Designing a minibinder against a DeoR/GlpR family transcription regulator

The target, a DeoR/GlpR family DNA-binding transcription regulator from Gammaproteobacteria: TVMAVASFLQGPLTVITTSLDIAHTFSAREDIELILLGGKWDQKQRLFAGGATLSLLSRYRADIAILGACALHSSLGLSAGTEADAEVKRAMLAASQTHWIVADHLKVNRCEPYLVCGLDEIHLLY

The starting binder, 74 residues long: SEEEIEKIKKRAEEFREALQEYYEDNDDGELTLLVDKLMINDDEDASDEDEKYKLILDKAFLSIILEVIEEEKE

A model of the two together, with the target as the first chain:
Amino acid sequence: TVMAVASFLQGPLTVITTSLDIAHTFSAREDIELILLGGKWDQKQRLFAGGATLSLLSRYRADIAILGACALHSSLGLSAGTEADAEVKRAMLAASQTHWIVADHLKVNRCEPYLVCGLDEIHLLY
Amino acid sequence: SEEEIEKIKKRAEEFREALQEYYEDNDDGELTLLVDKLMINDDEDASDEDEKYKLILDKAFLSIILEVIEEEKE
């Protein structure tokens, strides 16, 4: 009876990801609606990328985008080491209202060749 | 290594608090997250220990997201 509230079984949480590892983690939860955006597999990054992935991203809207940082610079903002990664991150930012960035302290004050966004687009930094 | 783990725990708890606050502010029971790979290794000379550290961070953040969801259901 304690868990008789059926409305909580499905959970209102939807997770959209291009990462196979993140999708695997959430796949164990039946209360989460999981959307894995496929495309061209990138073995090194362990994620899907490419034109098909970008097209799928444009079809979704999210409340929060939680992105990892390759490089974060106090004046230049978030940047990425490859164009493909930058394109995906830019698409994720465009699809969401709130942008949270997770960065290792080793990534701070670094700049990579492909800009993703300025600091004004970052709403929370961890 | 132990100091690094403590930093990870502190950052993860800050993340948990922010997610809980966001959920309370929206007050609708629907939340859609776009989650990218949180830690990206772009260093060619990165050690196996660096890779293990990044995997621990990814799991910690994902676990916190799941814990916040469970707390909402209570």
């Amino acid at each position: 009876t304690v868990m008789a509230v059926a409305s909580f079984l499905q959970g209102p949480l939807t997770v959209i990801t291009t990462s196979l590892d993140i999708a695997h983690t959430f796949s164990a939860r039946e209360d989460i609606e999981l959307i894995l955006l496929g495309g061209k597999w990138d073995q090194k990054q362990r994620l899907f990328a490419g034109g098909a992935t970008l097209s799928l991203l444009s079809r979704y809207r999210a409340d929060i985008a939680i992105l990892g940082a390759c490089a974060l610079h106090s004046s230049l903002g978030l940047s990425a080491g490859t164009e493909a990664d930058a394109e995906v991150k830019r698409a994720m930012l465009a699809a969401s209202q709130t942008h949270w960035i997770v960065a290792d302290h080793l990534k701070v004050n670094r700049c990579e060749p492909y800009l993703v966004c300025g600091l004004d687009e970052i709403h929370l930094l961890y | 290594s132990e100091e690094e783990i403590e930093k990870i725990k502190k950052r993860a708890e800050e993340f948990r608090e922010a997610l809980q606050e966001y959920y309370e502010d929206n007050d609708d029971g629907e939340l859609t997250l776009l989650v990218d790979k949180l830690m990206i290794n772009d260093d060619e000379d990165a050690s196996d220990e660096d890779e293990k550290y990044k995997l621990i961070l990814d799991k910690a953040f994902l676990s916190i997201i799941l814990e916040v969801i469970e707390e909402e259901k209570e």

The site includes the target strands at Leu13–Thr17 and Ile64–Gly68, strand residues Trp100, Val102 and Tyr126, a helix bearing Ile22 and Phe26, and the surrounding loops. All structures and binding effects described here are predicted by computation, not measured in a laboratory. Each design is made from, and compared with, the best one so far, called the template. Mutations always refer to the binder.

1. What does F15M, in the binder's first helix, do?

Result: Predicted binding is improved, and this design becomes the template. The starting binder cannot be placed reliably on the target, whereas Met15 now rests against target Ile66, Trp100 and Tyr126. A flexible methionine may fit this hydrophobic patch more easily than a rigid ring.

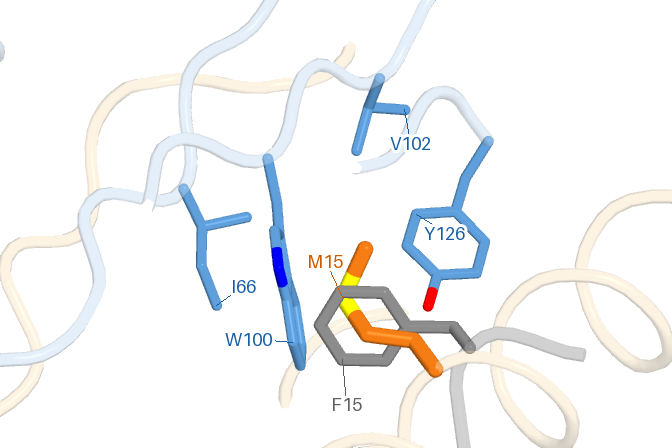
F15M, with the old side chain in gray, the new one in orange, and target Ile66, Trp100, Val102 and Tyr126 in blue. The close-ups each come from a single predicted structure, whose polar contacts are dashed; the text counts only contacts that most of the models share.

2. How do the loop mutations N41A and E72P fare together?

Result: Predicted binding is essentially unchanged, so the template stays. Binder residue 41 only grazes target Lys107 as either asparagine or alanine, and residue 72 makes no lasting contact in either form. Neither appears to have much to lose at this stage.

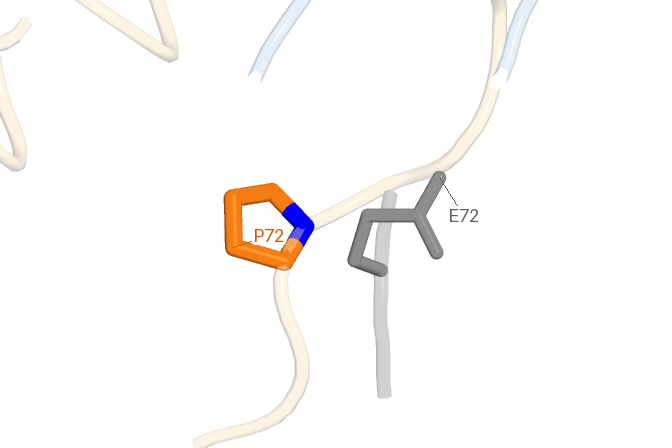
E72P, with the old binder laid onto the new pose and no target residue near enough to draw.

3. What happens with M39F, in the loop after the binder's strand?

Result: The modelled interaction gets stronger, and the mutation is kept. Met39 has no stable partner, but Phe39 lies against target Val102. The broad ring probably adds hydrophobic packing that outweighs the loss of a hydrogen bond from the backbone of binder Leu66 to target Arg29.

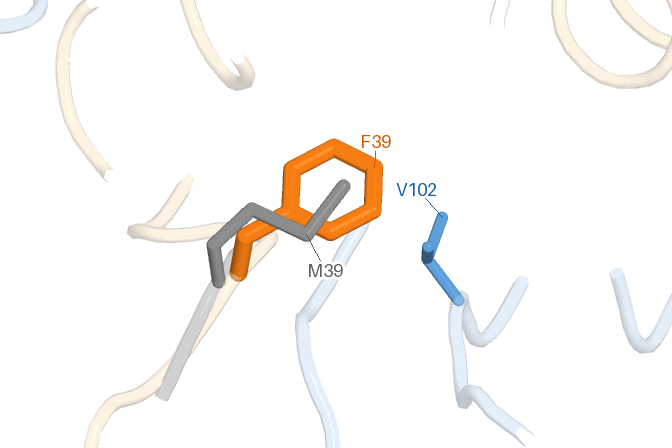
M39F beside target Val102.

4. What is the effect of V35I, in the binder's strand?

Result: Predicted affinity is far lower, and valine stays. Val35 nestles against target Val15 and Ile22 while its backbone hydrogen-bonds to target Ile16 and Thr17. With isoleucine, no dependable binding mode emerges, suggesting that even one extra carbon crowds the paired strands.

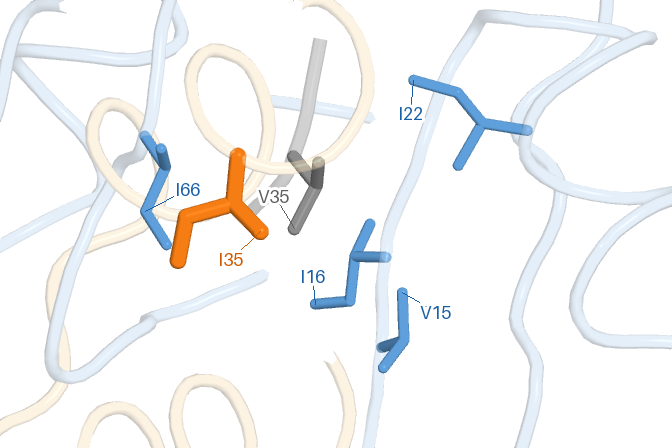
V35I laid onto the earlier pose, among target Val15, Ile16, Ile22 and Ile66.

5. And L34I, one position earlier in the strand?

Result: It is predicted to be tolerated, without displacing the template. Both isomers contact target Ile16, Ala62, Ala65 and Met92 and keep backbone hydrogen bonds to target Ile64 and Ile66. Contact with target Leu57 disappears, as do some contacts from the binder's first helix, at no evident cost.

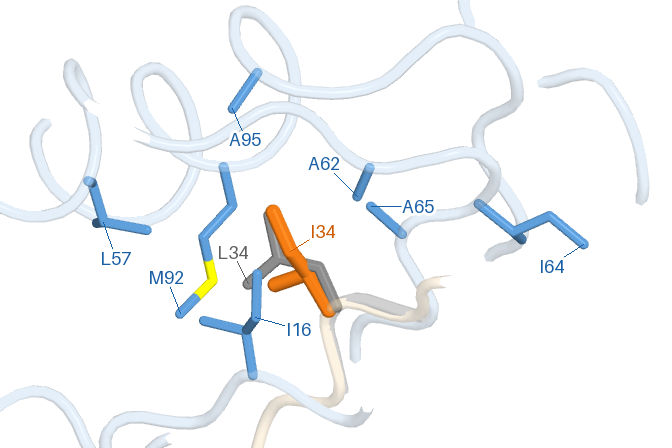
L34I among target Ile16, Leu57, Ala62, Ala65 and Met92.

6. What comes of shortening an acidic loop residue with E67D?

Result: Predicted affinity is about the same, and the template stands. Glu67 has no persistent contact, and Asp67 merely brushes target Arg29. The mutation preserves the charge at a peripheral position, which probably explains why it matters so little.

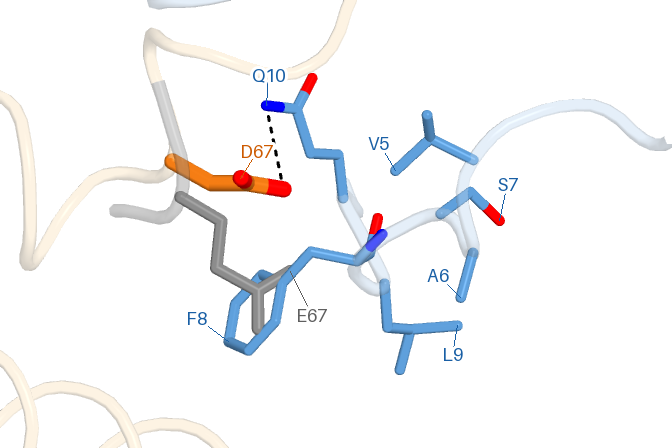
E67D near the target stretch from Val5 to Gln10.

7. How does M15H in the first helix combine with L33Y in the strand?

Result: The pair is predicted to be severely damaging and is dropped. In the template, Met15 meets target Ile66, Trp100 and Tyr126, and Leu33 meets target Leu13 and Ile64. The mutant has no reliable placement. Histidine may be too polar or tyrosine too bulky, but their effects cannot be separated.

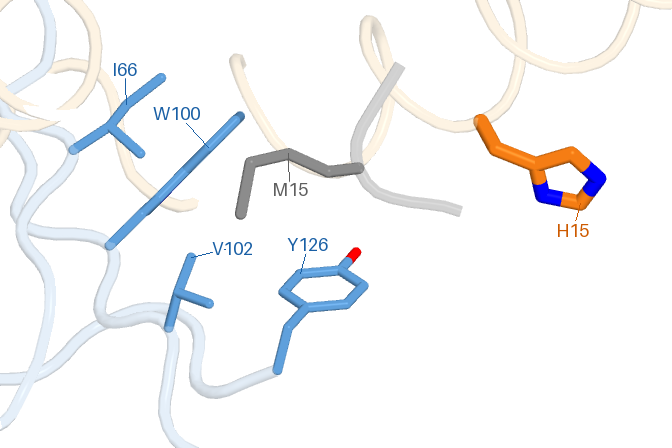
M15H laid onto the earlier pose, with target Ile66, Trp100, Val102 and Tyr126.

8. What follows from A18D in the first helix, L34I in the strand, and D36G and K37N just beyond it?

Result: Predicted affinity is higher, and all four enter the template. Asp18 keeps alanine's contact with target Trp100, reaches target Leu124 and hydrogen-bonds to target Tyr126. Gly36 retains its backbone bond to target Ile66 and removes a negative charge near target Asp85, though it gives up packing and a salt bridge to target Lys89. Asn37 adds a hydrogen bond to target Ser19. Since L34I alone is neutral, the gain probably comes from among the other three.

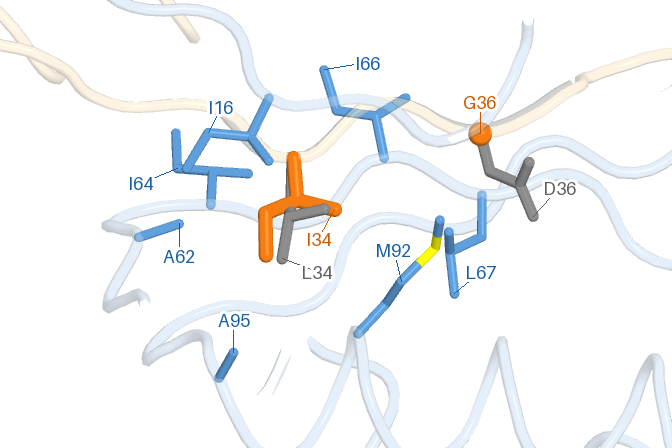
L34I and D36G with target Ile16, Ile64, Ile66, Leu67 and Met92.

9. What if D42Q and E70L replace two acidic loop residues?

Result: Predicted binding is improved, and both are carried forward. Asp42 lies near the like-charged target Asp104; neutral Gln42 settles against target Gly68 and Ala69 and hydrogen-bonds to the target's Lys89 and Cy70 backbone. Leu70 loses glutamate's salt bridge to target Arg29 but contacts both that residue and target Asp31. Relief of repulsion is plausible, although neither mutation is tested alone.

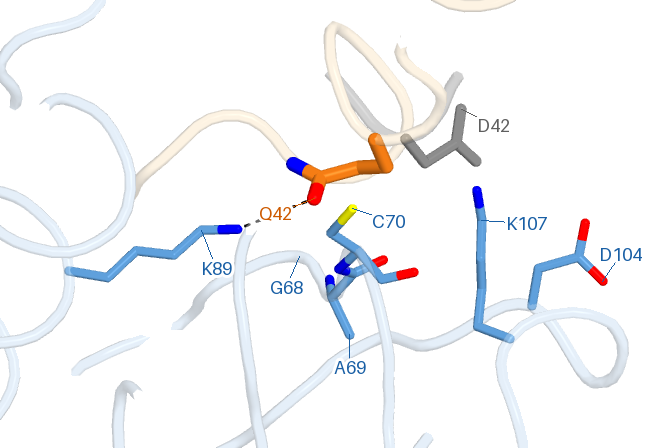
D42Q with target Gly68, Ala69, Cys70, Lys89, Asp104 and Lys107.

10. How does the smaller side chain of Q42S perform?

Result: The modelled interaction holds roughly steady, and glutamine remains. Ser42 loses glutamine's hydrogen bonds and only skims target Gln45, Cys70 and Lys107. This suggests that avoiding a negative charge here matters more than making those particular bonds.

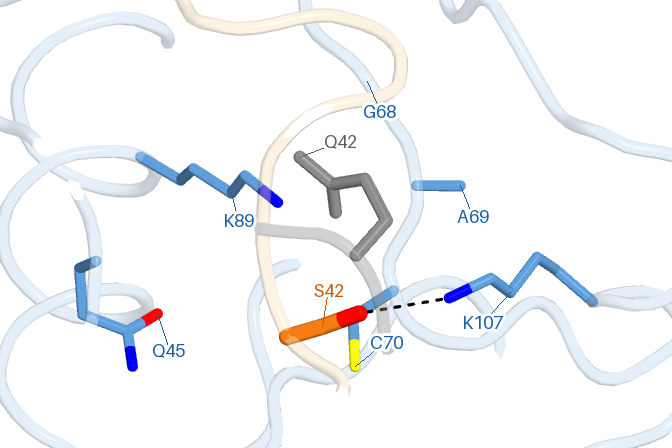
Q42S with target Gln45, Cys70, Lys89 and Lys107.

11. What does N41L do at the neighbouring loop position?

Result: The modelled interaction gets much weaker, so asparagine stays. In this template Asn41 hydrogen-bonds to target Gln45, which leucine's side chain cannot do. Binder Gln42 also loses its hold on target Gly68, Ala69 and Cys70. Alanine is tolerated in design 2, before the Gln45 bonds appear, so the cost may reflect those newer bonds, leucine's bulk, or both.

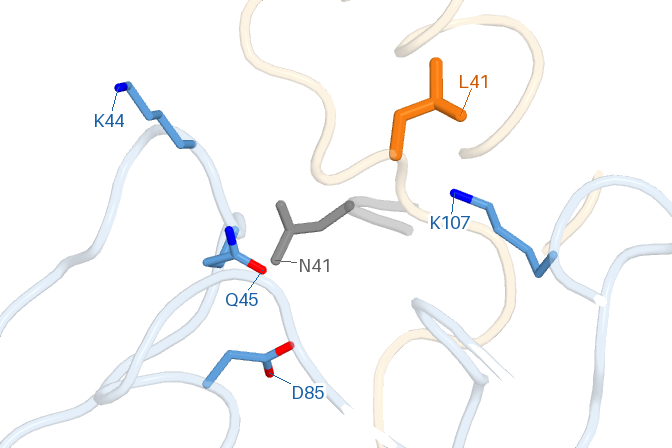
N41L near target Lys44, Gln45, Asp85 and Lys107.

12. What about D58Q in the second helix with L70V in the binder's tail?

Result: The combination is predicted to be advantageous and becomes the template. Asp58 scarcely reaches target Ile22, whereas Gln58 leans on it. Binder residue 70 moves from target Arg29 and Asp31 to target Val5 and Ala6. Both new side chains seem better matched to nonpolar partners, and either could supply the gain.

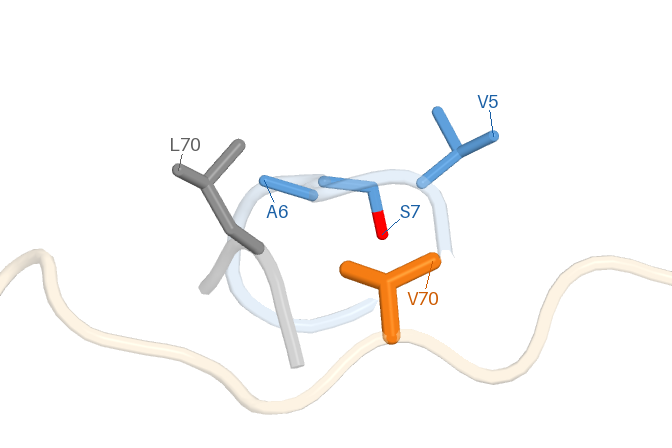
L70V beside target Val5, Ala6 and Ser7, with the old binder laid onto the new pose.

13. How does the template respond to the loop mutations E30S and Q42D?

Result: Predicted binding is reduced, and neither is kept. Binder residue 30 touches target Pro12 either way. Asp42 gains a salt bridge to target Lys107, but loses glutamine's hydrogen bonds and approaches target Glu112. Repulsion is a likely cause, though E30S may contribute.

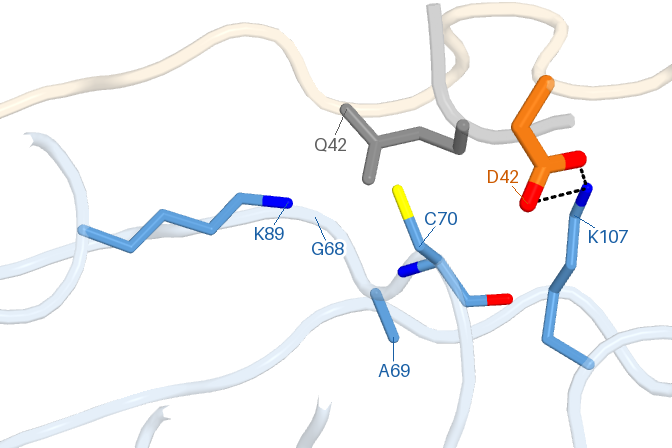
Q42D with target Gly68, Ala69, Cys70, Lys89 and Lys107.

14. What if Q42D is paired with V70L instead?

Result: Predicted affinity is lower, and the template is retained. Asp42 again bridges to target Lys107 while lying near target Glu112, and Leu70 loses valine's contacts with target Val5 and Ala6. Two setbacks sharing Q42D point toward the aspartate without isolating it.

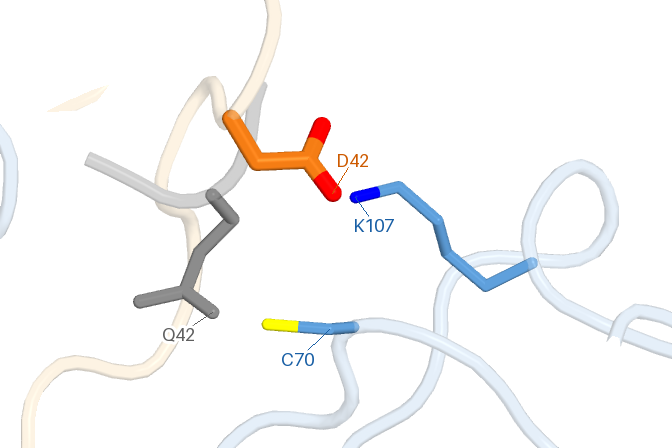
Q42D near target Cys70 and Lys107, with the old binder laid onto the new pose.

15. What does E72P do on its own in the tail?

Result: Predicted binding is practically unchanged, and Glu72 stays. In this template the glutamate rests on target Met3 and Ala4, while proline finds no steady partner. These contacts near the ends of both chains appear to contribute little.

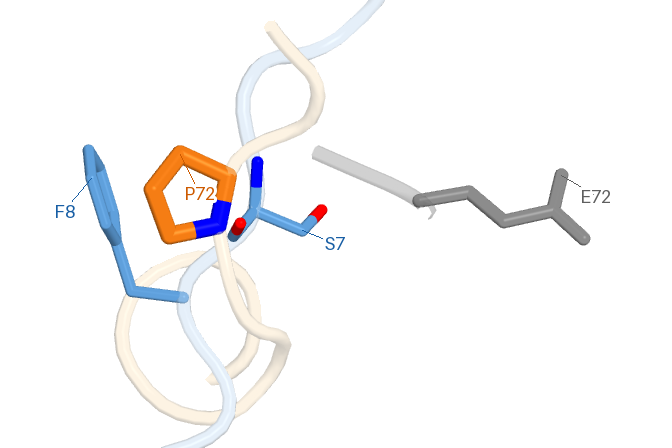
E72P near target Ser7 and Phe8, with the old binder laid onto the new pose.

16. How do E44P in a loop and E51R in the second helix fare?

Result: The pair is predicted to be tolerated, but is not adopted. Binder residue 44 trades glancing contact with target Gly81 and Thr82 for equally faint contact with target Lys44. Binder residue 51 engages nothing consistently with either charge, so both positions seem peripheral.

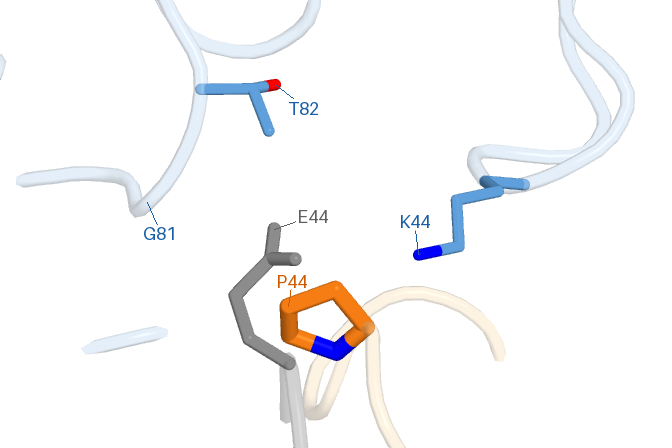
E44P with target Lys44, Gly81 and Thr82.

17. And E44P with L55I, also in the second helix?

Result: Predicted affinity stays about level, leaving the template in place. Pro44 now sits against target Cys70, while Ile55 loosens leucine's contact with target Asp21 and just reaches target Arg46. The shifts may offset each other, or both may be unimportant.

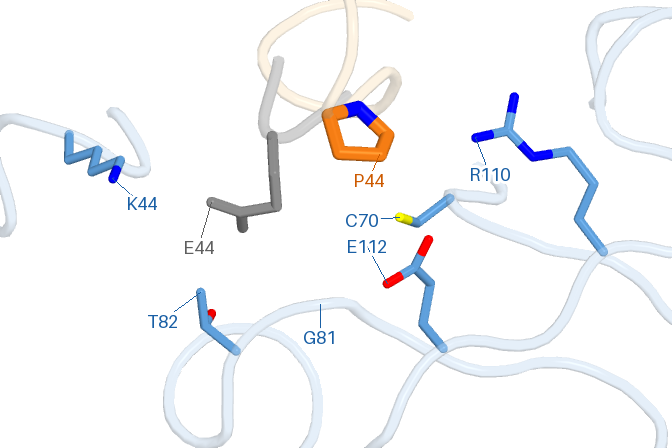
E44P with target Lys44, Cys70, Gly81, Thr82, Arg110 and Glu112.

18. What is the effect of Q20I in the first helix with the loop mutation F39Y?

Result: Predicted binding is sharply reduced, and both are discarded. Ile20 gains a contact with target Phe8, but Tyr39 leaves target Val102, and binder Tyr23 loses contacts with target Gln10 and Gly11. The added hydroxyl may suit the nonpolar spot poorly, or Ile20 may disturb its helix neighbour.

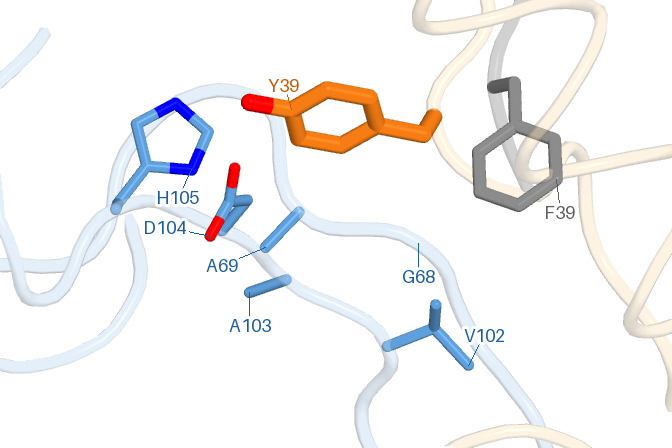
F39Y with target Gly68, Ala69, Val102 and Asp104.

19. What happens with L38M in the loop and L66D in the second helix?

Result: The modelled interaction gets far weaker, so both leucines remain. Met38 keeps contact with target Ile66 and swaps target Leu67 for Val102. Asp66 still touches target Phe26 and forms a salt bridge to target Arg29, but loses target Phe8 and Leu13. Putting a charge in this hydrophobic cluster is the likelier cause, though L38M cannot be excluded.

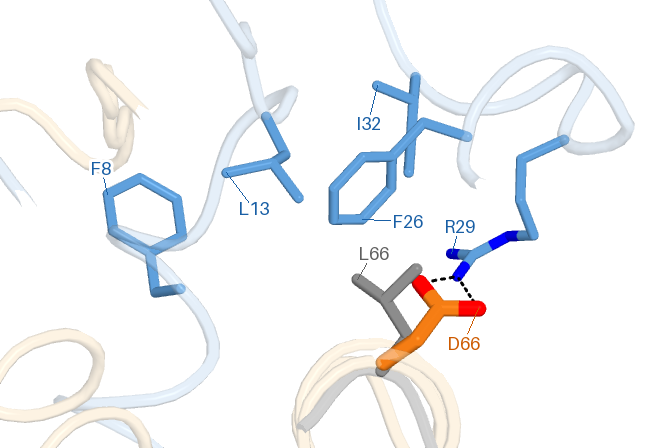
L66D among target Phe8, Leu13, Phe26, Arg29 and Ile32.

The best overall is design 12, with a confidently modelled interface and predicted binding far stronger than at the start. It carries F15M, A18D, L34I, D36G, K37N, M39F, D42Q, D58Q and E70V.

Its sequence: SEEEIEKIKKRAEEMREDLQEYYEDNDDGELTLIVGNLFINQDEDASDEDEKYKLILQKAFLSIILEVIVEEKE

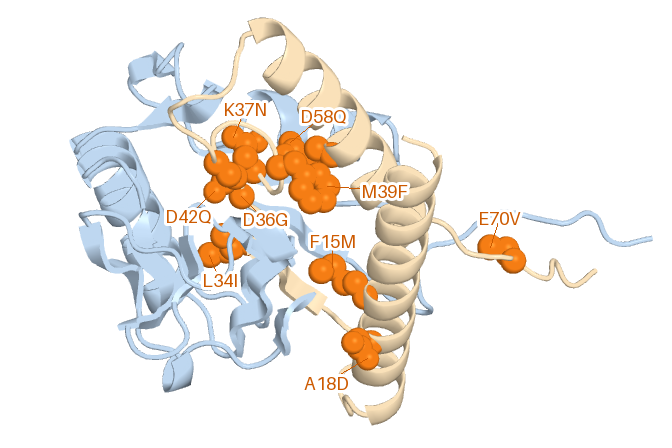
The final complex, with the target in pale blue, the binder in pale orange, and side chains that differ from the start as orange spheres.

What does this target want from a binder? The predictions favor a central strand, binder residues 31–35, whose backbone pairs with the target strands around Thr14 and Ile64. Its core side chains are aliphatic: leucine at 33, leucine or isoleucine at 34, and valine at 35.

Around it, they favor hydrophobic packing by binder Met15 on target Ile66, Trp100 and Tyr126, by binder Phe39 on target Val102, and by binder Leu66 on target Phe8, Leu13 and Phe26. The binder's loop does well with Asn41 beside target Gln45 and a neutral polar residue, glutamine or serine, at 42. Binder Asp18, Gly36, Asn37, Gln58 and Val70 are supported only as parts of combinations, while positions 44, 51, 67 and 72 tolerate the substitutions tried.

The clearest things to avoid, according to the predictions, are extra bulk at 35, leucine at 41 and a return to phenylalanine at 15. Evidence from paired mutations also argues against aspartate at 42 or 66, even when it makes a salt bridge, and against histidine at 15 or tyrosine at 33 or 39.